# A helical minibinder against an IS200/IS605 transposase

A proline, set in a loop between an arginine and a phenylalanine, marked the centre of the site studied here. The target was an IS200/IS605 family transposase from Muribaculaceae, or possibly one domain of it, and the binder was an 89-residue helical miniprotein. All structures and outcomes were computer predictions, and none was measured.

Target sequence: MSKVNALFHIVFATKDRRPFLLDTFREDLHKVINDIIISKKSRLHSINSVTDHLHMLVDLNPTVSISELIAAVKACAHNWMKTDSRAALFNGWCSGYYACSCSPSHKTSIETYILRQTEHHAIHLFDKEIQKMCDVWNLSYHPEDLK

Starting binder: GPEEELEILKKAAPNILAFQILRLEVTIEDIDELIKEKKEKEGKISDKEFVKQFKELLEQFEEIIEMTIELMGKIVEKALKALEEMAKQ

Here is the predicted structure of the unmutated complex.
């Protein structure tokens, strides 16, 4: 039996950073996203969102690409929001995403970070944090990549 | 119906506005940090780079204000349409 560790910290934002992830439906959205991730044979460890973006920690099934998982989450979550009047203002996701593989030794700290995000800290850290993560991996980051 | 739409808009507006206010506060904090950096790190940030970064933060501040006005205006438009529907009943 093969043993695979494919833990990813995933971040993506609303289209144009519009503040449309409203607190009235946010918990239900997270439940829907959990179901989508399960349908991709993967596991959601933690999720949190603020009004313009979300963070997830996901164990990716080795038979599923990261791009396939994220596309399914974006598409299916948007379709669910079209059926919920509380999400009537939502007009889409940005086309890009951030995803970084994580070691198991960092799982708890990333999980704590995700679950303890306040709106103030999330706003302040969004671009700086993505830049920092990209710097660690020698990836170029332009703020337009996540709009 | 229109009554449900008005309740949704009533809850959406303060959530959006509070978030936009936080964005403005964070931008002001970034400006304060830039000013502090210029003073404390003598010679590490050029006048040219300081002016560039300050202008970018002012542009960010203006963009947040413009978006906020747009979104509040759209909410008022939707509320007025819902009230028109109620008046036709």

In the starting model, that proline, the target's P19, was surrounded by the binder's I16 and F19 from the first helix and L71 from the second. The first helix also reached the target's H120, I123 and H124, while the second passed its R18 and L89. Each round applied one or more substitutions to the best design so far.

## Round 1. A12→E/V26→R/E29→D/K78→F

A12→E/V26→R/E29→D/K78→F was predicted to destabilize the complex greatly. The binder's V26 had rested against the target's H120, I123 and H124, and its E29 had hydrogen-bonded to H120. Its A12 had grazed the target's L22 and L89, and its K78 had lain against L89. The variant could not be placed reliably and was dropped. New charges at nonpolar contacts may have been costly, but no single substitution could be blamed.

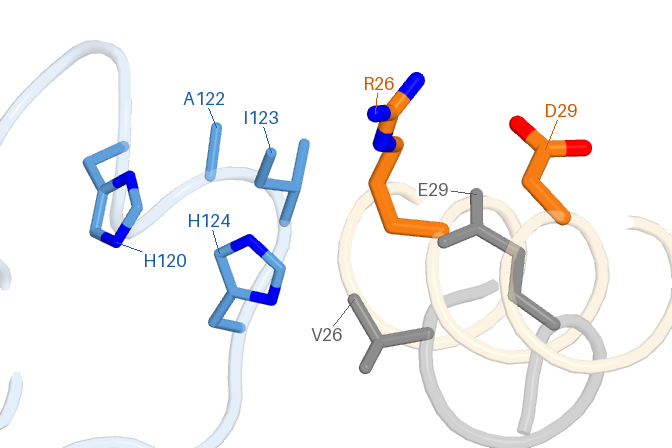
V26→R and E29→D near the target's H120, I123 and H124, with old side chains gray, new ones orange and target residues blue. In every panel, a dashed line is a polar contact in that particular model; only those that persist from model to model count as bonds in the text.

## Round 2. K78→R

The K78→R variant was expected to be less able to bind the target. Arginine kept the lysine's charge and its contact with the target's L89, while elsewhere the binder's V26 lost touch with the target's H120. These small differences did not clearly explain the decline, and lysine stayed.

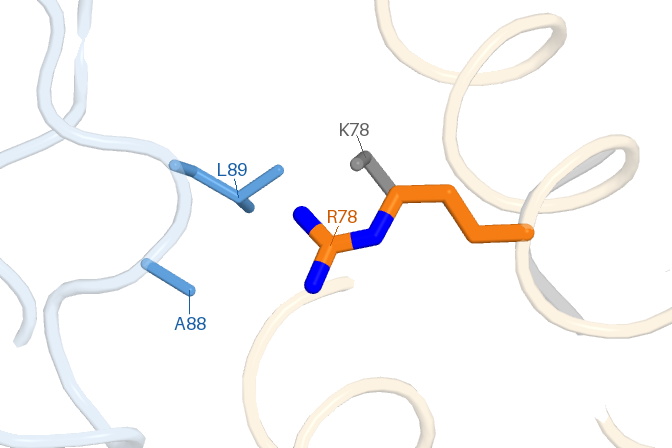
K78→R beside the target's A88 and L89.

## Round 3. Q20→Y

Q20→Y amounted to a large predicted setback. The binder's glutamine had only brushed the target's P19, and with tyrosine no dependable arrangement of the complex emerged. A rigid ring may have been too bulky so close to the loop, which would mean that a light contact need not signal spare room. The starting design remained the best so far.

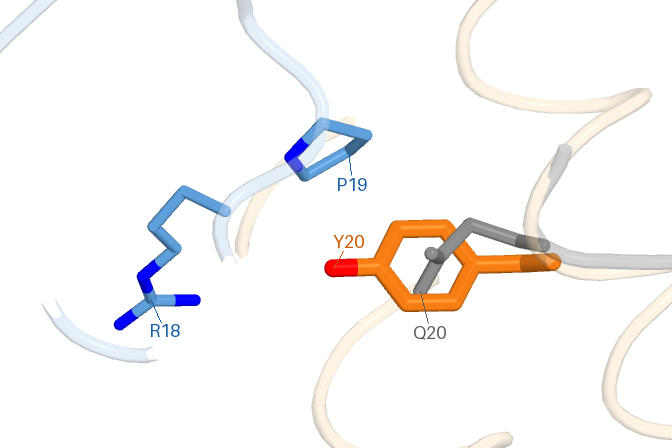
Q20→Y beside the target's R18 and P19.

## Round 4. N15→E/I21→L/F50→Y

For the N15→E/I21→L/F50→Y variant, predicted binding stayed about the same. Like the asparagine, the binder's E15 touched the target's L22 and hydrogen-bonded to the backbone of D23. It added packing with the target's D23 and a salt bridge to its R26, but came near the like-charged E119, so attraction and repulsion may have cancelled. Binder positions 21 and 50 made no lasting target contact in either form. The set was not kept.

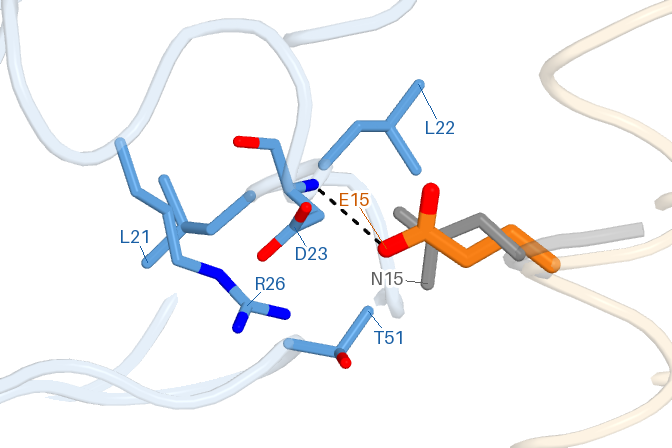
N15→E among the target's L21, L22, D23, R26 and T51.

## Round 5. A12→D/R23→K/D30→A

A12→D/R23→K/D30→A severely destabilized the modelled complex, leaving its geometry uncertain. The binder's R23 had formed a salt bridge with the target's D52, hydrogen-bonded to the backbone of R17 despite their like charges, and touched I123. The binder's D30 had paired with the target's K128. Lysine lacks arginine's broad hydrogen-bonding group, alanine cannot form a salt bridge, and aspartate at binder position 12 brought charge toward target leucines. Any of these could have contributed, and all were discarded.

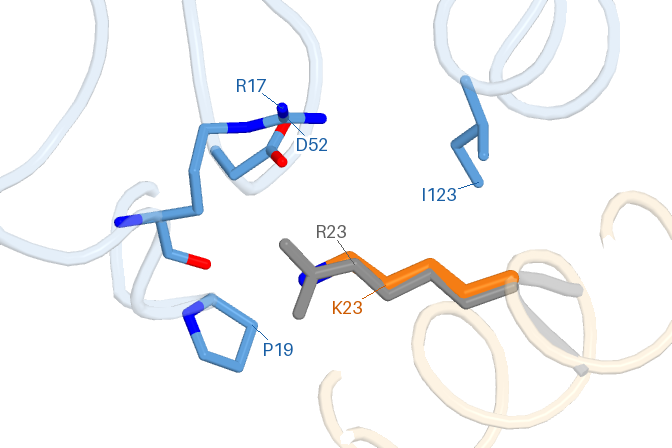
R23→K, with the variant laid onto the earlier design's pose, near the target's R17, P19, D52 and I123.

## Round 6. L71→I

The L71→I variant was predicted to be better able to bind the target. Isoleucine covered the target's P19 and F20 as leucine had, and the binder's I75, a helical turn away, gained contact with the target's L89. The two side chains are equal in size but branch at different points, so the gain plausibly came from a closer fit of the second helix. This became the best design so far.

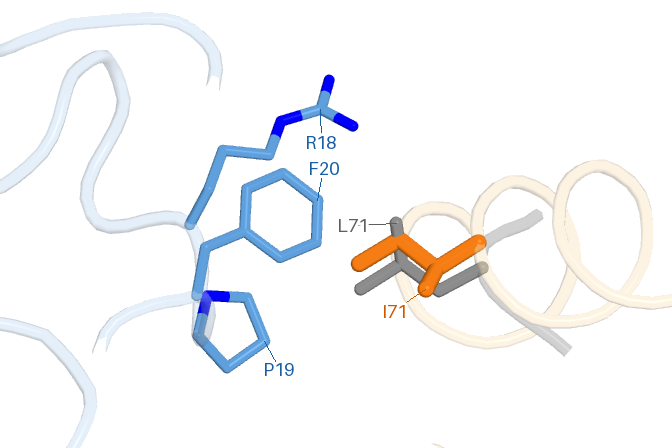
L71→I facing the target's R18, P19 and F20.

## Round 7. F19→W

F19→W was a roughly neutral change in the predictions. The binder's phenylalanine had contacted the target's P19, T51, D52, E119 and I123. Tryptophan gave up P19 and E119, reached V50, and hydrogen-bonded to D52, as its ring NH allows. The binder's L22 also lost the target's E119. Gains and losses appeared to balance, and phenylalanine was retained.

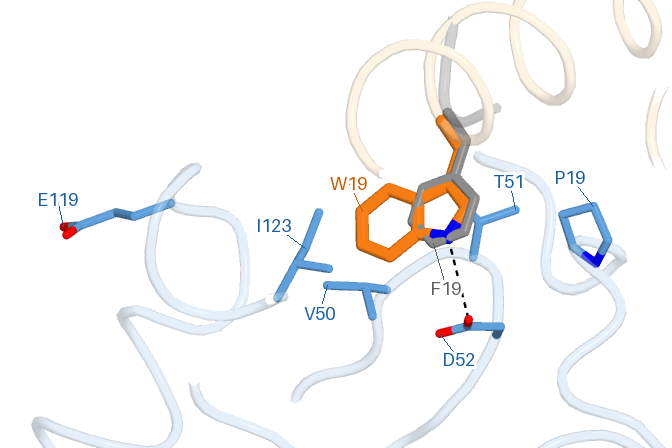
F19→W among the target's P19, V50, T51, D52, E119 and I123.

## Round 8. I71→D

For the I71→D variant, computed binding deteriorated sharply. The binder's aspartate formed a salt bridge with the target's R18 and still touched F20, but no longer covered P19. A carboxylate is costly to strip of water beside nonpolar rings, and the new ion pair apparently could not repay that cost or replace the lost packing. Isoleucine stayed.

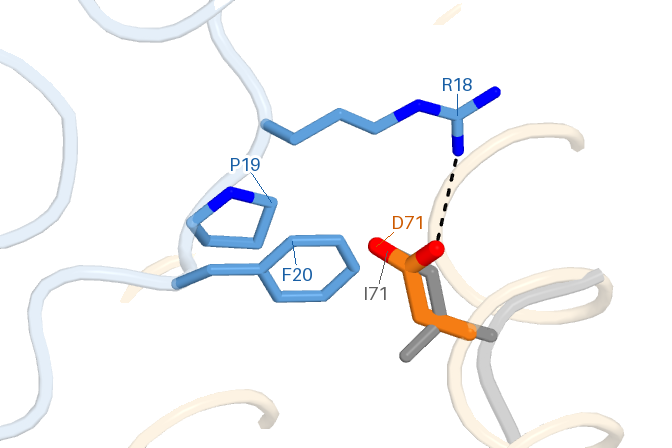
I71→D beside the target's R18, P19 and F20.

## Round 9. E4→I/F19→I/M67→V

E4→I/F19→I/M67→V was computed to weaken the complex greatly, and no credible binding mode was found. The binder's E4 had only skimmed the target's S85, whereas F19 had spanned the middle of the site and M67 had leaned on the target's R18. Shorter, β-branched residues at 19 and 67 may have lacked the reach for those contacts, although neither was tested alone. The variant was set aside.

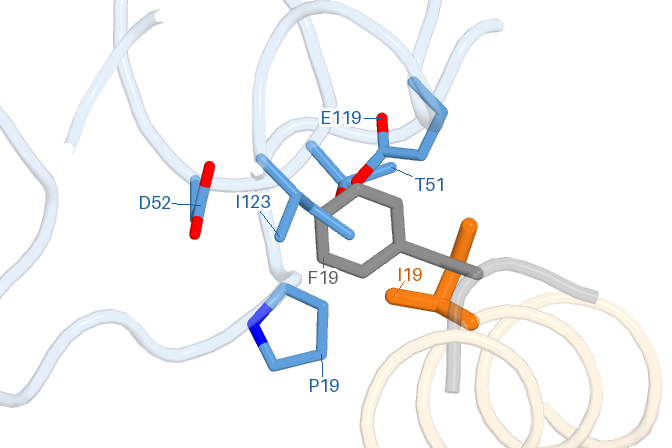
F19→I near the target's P19, T51, D52, E119 and I123.

## Round 10. K11→R/A12→S/F19→M

The K11→R/A12→S/F19→M variant was expected to be far less able to bind. The binder's R11 lost the lysine's contact with the target's T24, and its S12 merely grazed the target's L22. Methionine at binder position 19 kept only the target's T51 and E119. The binder's I16 also came away from the target's P19 and F20, and the binder's L22 from I123. This suggested that an aromatic ring at 19 helped seat its neighbours, though the other substitutions may have shared responsibility. None was kept.

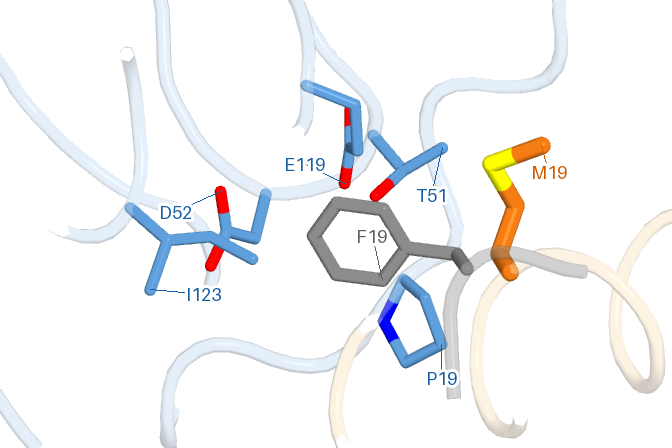
F19→M near the target's P19, T51, D52, E119 and I123.

## Round 11. N15→Q/F19→W/I31→M/K78→M

N15→Q/F19→W/I31→M/K78→M was a predicted improvement. Longer than asparagine and uncharged, the binder's Q15 kept the contacts with the target's L22 and the D23 backbone, and added hydrogen bonds to the L21 backbone, D23 and T51. The binder's W19 reached the target's V50 and hydrogen-bonded to D52, this time without leaving P19. Its M78 offered the target's L89 an uncharged partner, while its M31 made no persistent target contact.

Further along, the binder's V26 exchanged the target's H120 for L125, and the binder's L22 lost E119 and H120. Since tryptophan alone had been neutral, the gain probably required at least one of its companions. All four were carried forward in the new best design so far.

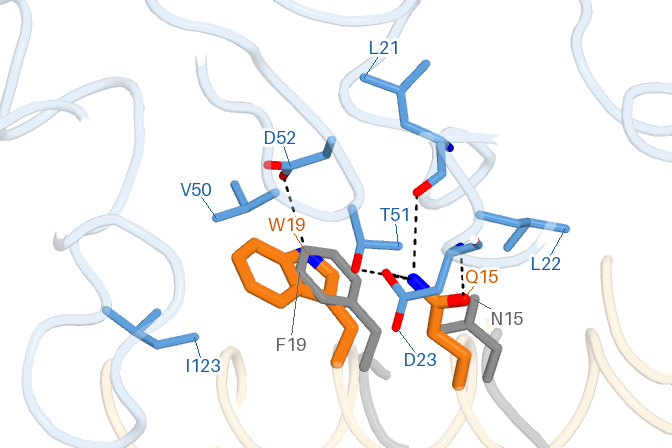
F19→W and N15→Q among the target's L21, L22, D23, V50, T51, D52 and I123.

## Round 12. K11→Q/R23→H/D30→Y

For the K11→Q/R23→H/D30→Y variant, predicted binding declined. The binder's Q11 still touched the target's T24. Its H23 met the target's L125 but lost the arginine's hydrogen bond to the R17 backbone. Its Y30 traded the salt bridge with the target's K128 for packing against K128 and L125 and a hydrogen bond to the L125 backbone. The binder's W19 gained the target's H121, while its Q20 left P19. New contacts at the edge seemingly failed to offset those lost, and the set was dropped.

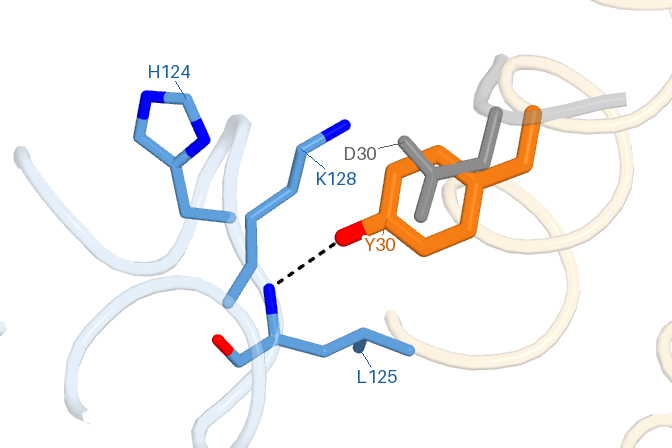
D30→Y beside the target's H124, L125 and K128.

## Round 13. E4→M/Q15→R/Q20→H/R23→M

E4→M/Q15→R/Q20→H/R23→M strongly destabilized the predicted complex, which had no well-defined pose. The binder's E4 had hydrogen-bonded to the target's S85 and its R23 to the R17 backbone, bonds that methionine could hardly reproduce. Arginine may have been too long for the polar niche held by the binder's Q15, and histidine again put a ring where its Q20 met the target's P19. These possibilities could not be separated, and the best design so far stood.

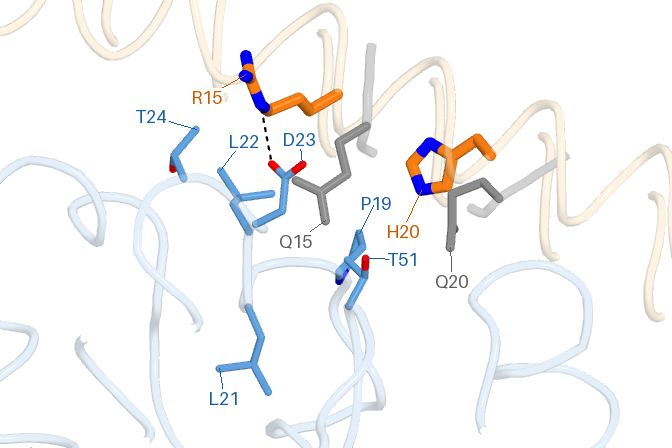
Q15→R and Q20→H near the target's P19, L21, L22, D23, T24 and T51.

## Round 14. Q53→R

The Q53→R variant was expected to bind about as well as the best design so far. Neither residue at this position on the binder's second helix made sustained contact with the target, so the added charge presumably had little to act on. It was not adopted.

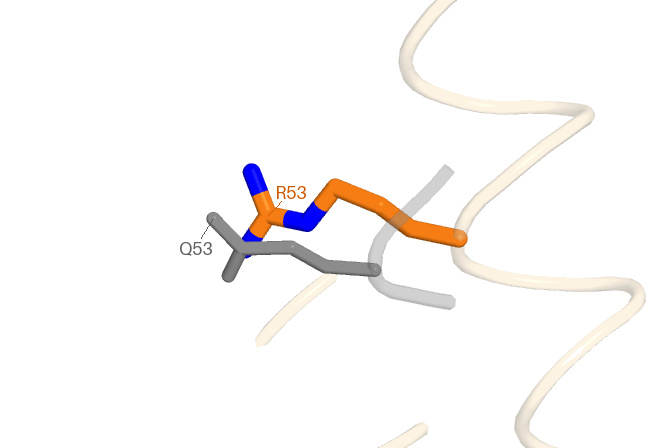
Q53→R, with no target residue close enough to be drawn.

## Round 15. E4→G/I16→V/E70→A/I71→R

E4→G/I16→V/E70→A/I71→R was a major computed setback, and the binder could not be positioned with confidence. Its I16 had contacted the target's P19, F20 and L22, and its I71 had shared P19 and F20. Valine shortened the former, and arginine put a charge at the latter, near the target's R18. Glycine and alanine also removed the side chains that had bonded to the target's S85 and R18, respectively. Damage to the nonpolar centre was a plausible cause but was not isolated. The variant was discarded.

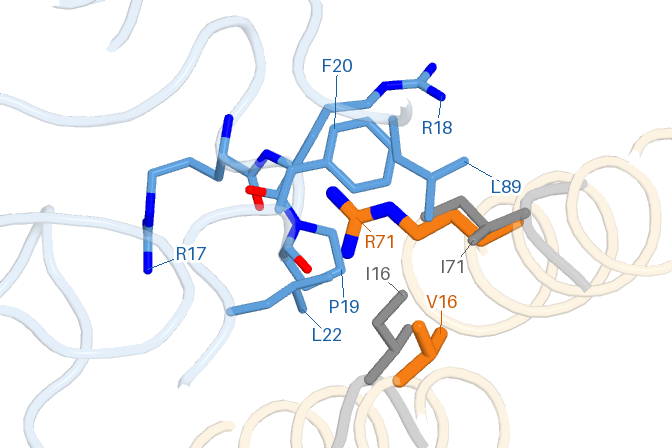
I16→V and I71→R, with the variant laid onto the earlier design's pose, near the target's R17, R18, P19, F20, L22 and L89.

## Round 16. K10→R/P14→V/A82→V

For the K10→R/P14→V/A82→V variant, predicted binding improved. None of these binder positions held a lasting target contact before or after. Elsewhere, the binder's V26 gained the target's I123, its I8 lost S85, and its W19 lost the hydrogen bond to D52. These shifts did not explain the gain. Removing a proline may have steadied the first helix, but that substitution was not tested alone. All three were kept.

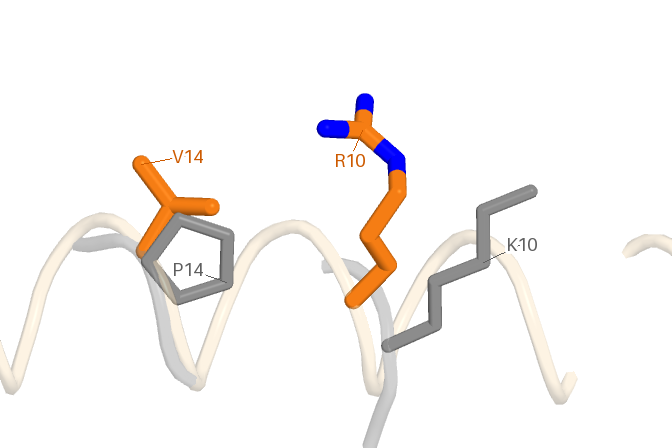
K10→R and P14→V, with no target residue close enough to be drawn.

## The resulting design

The round 16 design was the best overall, with a confidently modelled interface and far better predicted binding than the start. It carried K10→R/P14→V/N15→Q/F19→W/I31→M/L71→I/K78→M/A82→V.

Final binder: GPEEELEILRKAAVQILAWQILRLEVTIEDMDELIKEKKEKEGKISDKEFVKQFKELLEQFEEIIEMTIEIMGKIVEMALKVLEEMAKQ

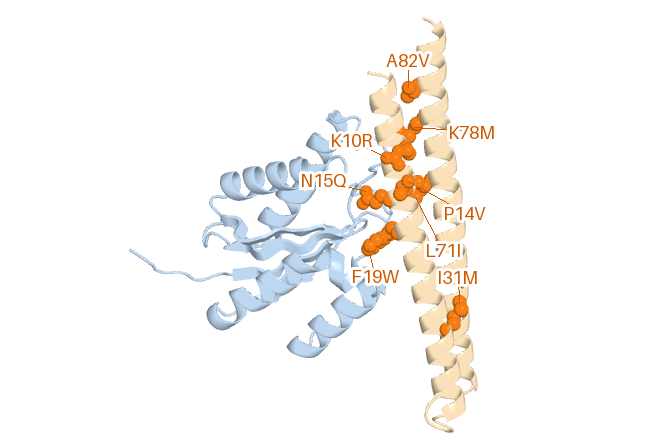
The whole final complex, with the target pale blue, the binder pale orange and the side chains that differ from the start as orange spheres.

## What the predictions favored

The predictions favored nonpolar cover for the target's P19 and F20, supplied by the binder's I16 and I71, with isoleucine preferred to leucine at 71. Beside them, binder position 19 suited a large aromatic residue, either phenylalanine or tryptophan, against the target's P19, T51 and D52.

Around this centre, the best design used Q15 to hydrogen-bond with the target's L21, D23 and T51, and R23 to reach the R17 backbone. The binder's L22 and V26 covered the target's I123, and its I75 and M78 met L89. Its M67 and E70 engaged the target's R18, and its E63 paired with K147. Most of these roles were not tested singly.

Single substitutions argued against aspartate at binder position 71, even with a new salt bridge, against tyrosine at 20 and, less strongly, against arginine at 78. Combined substitutions gave more tentative warnings against a nonaromatic residue at 19, a polar or charged one at 12, and any of the tested replacements for R23. Overall, the models favored a close-fitting nonpolar centre bordered by well-placed hydrogen bonds.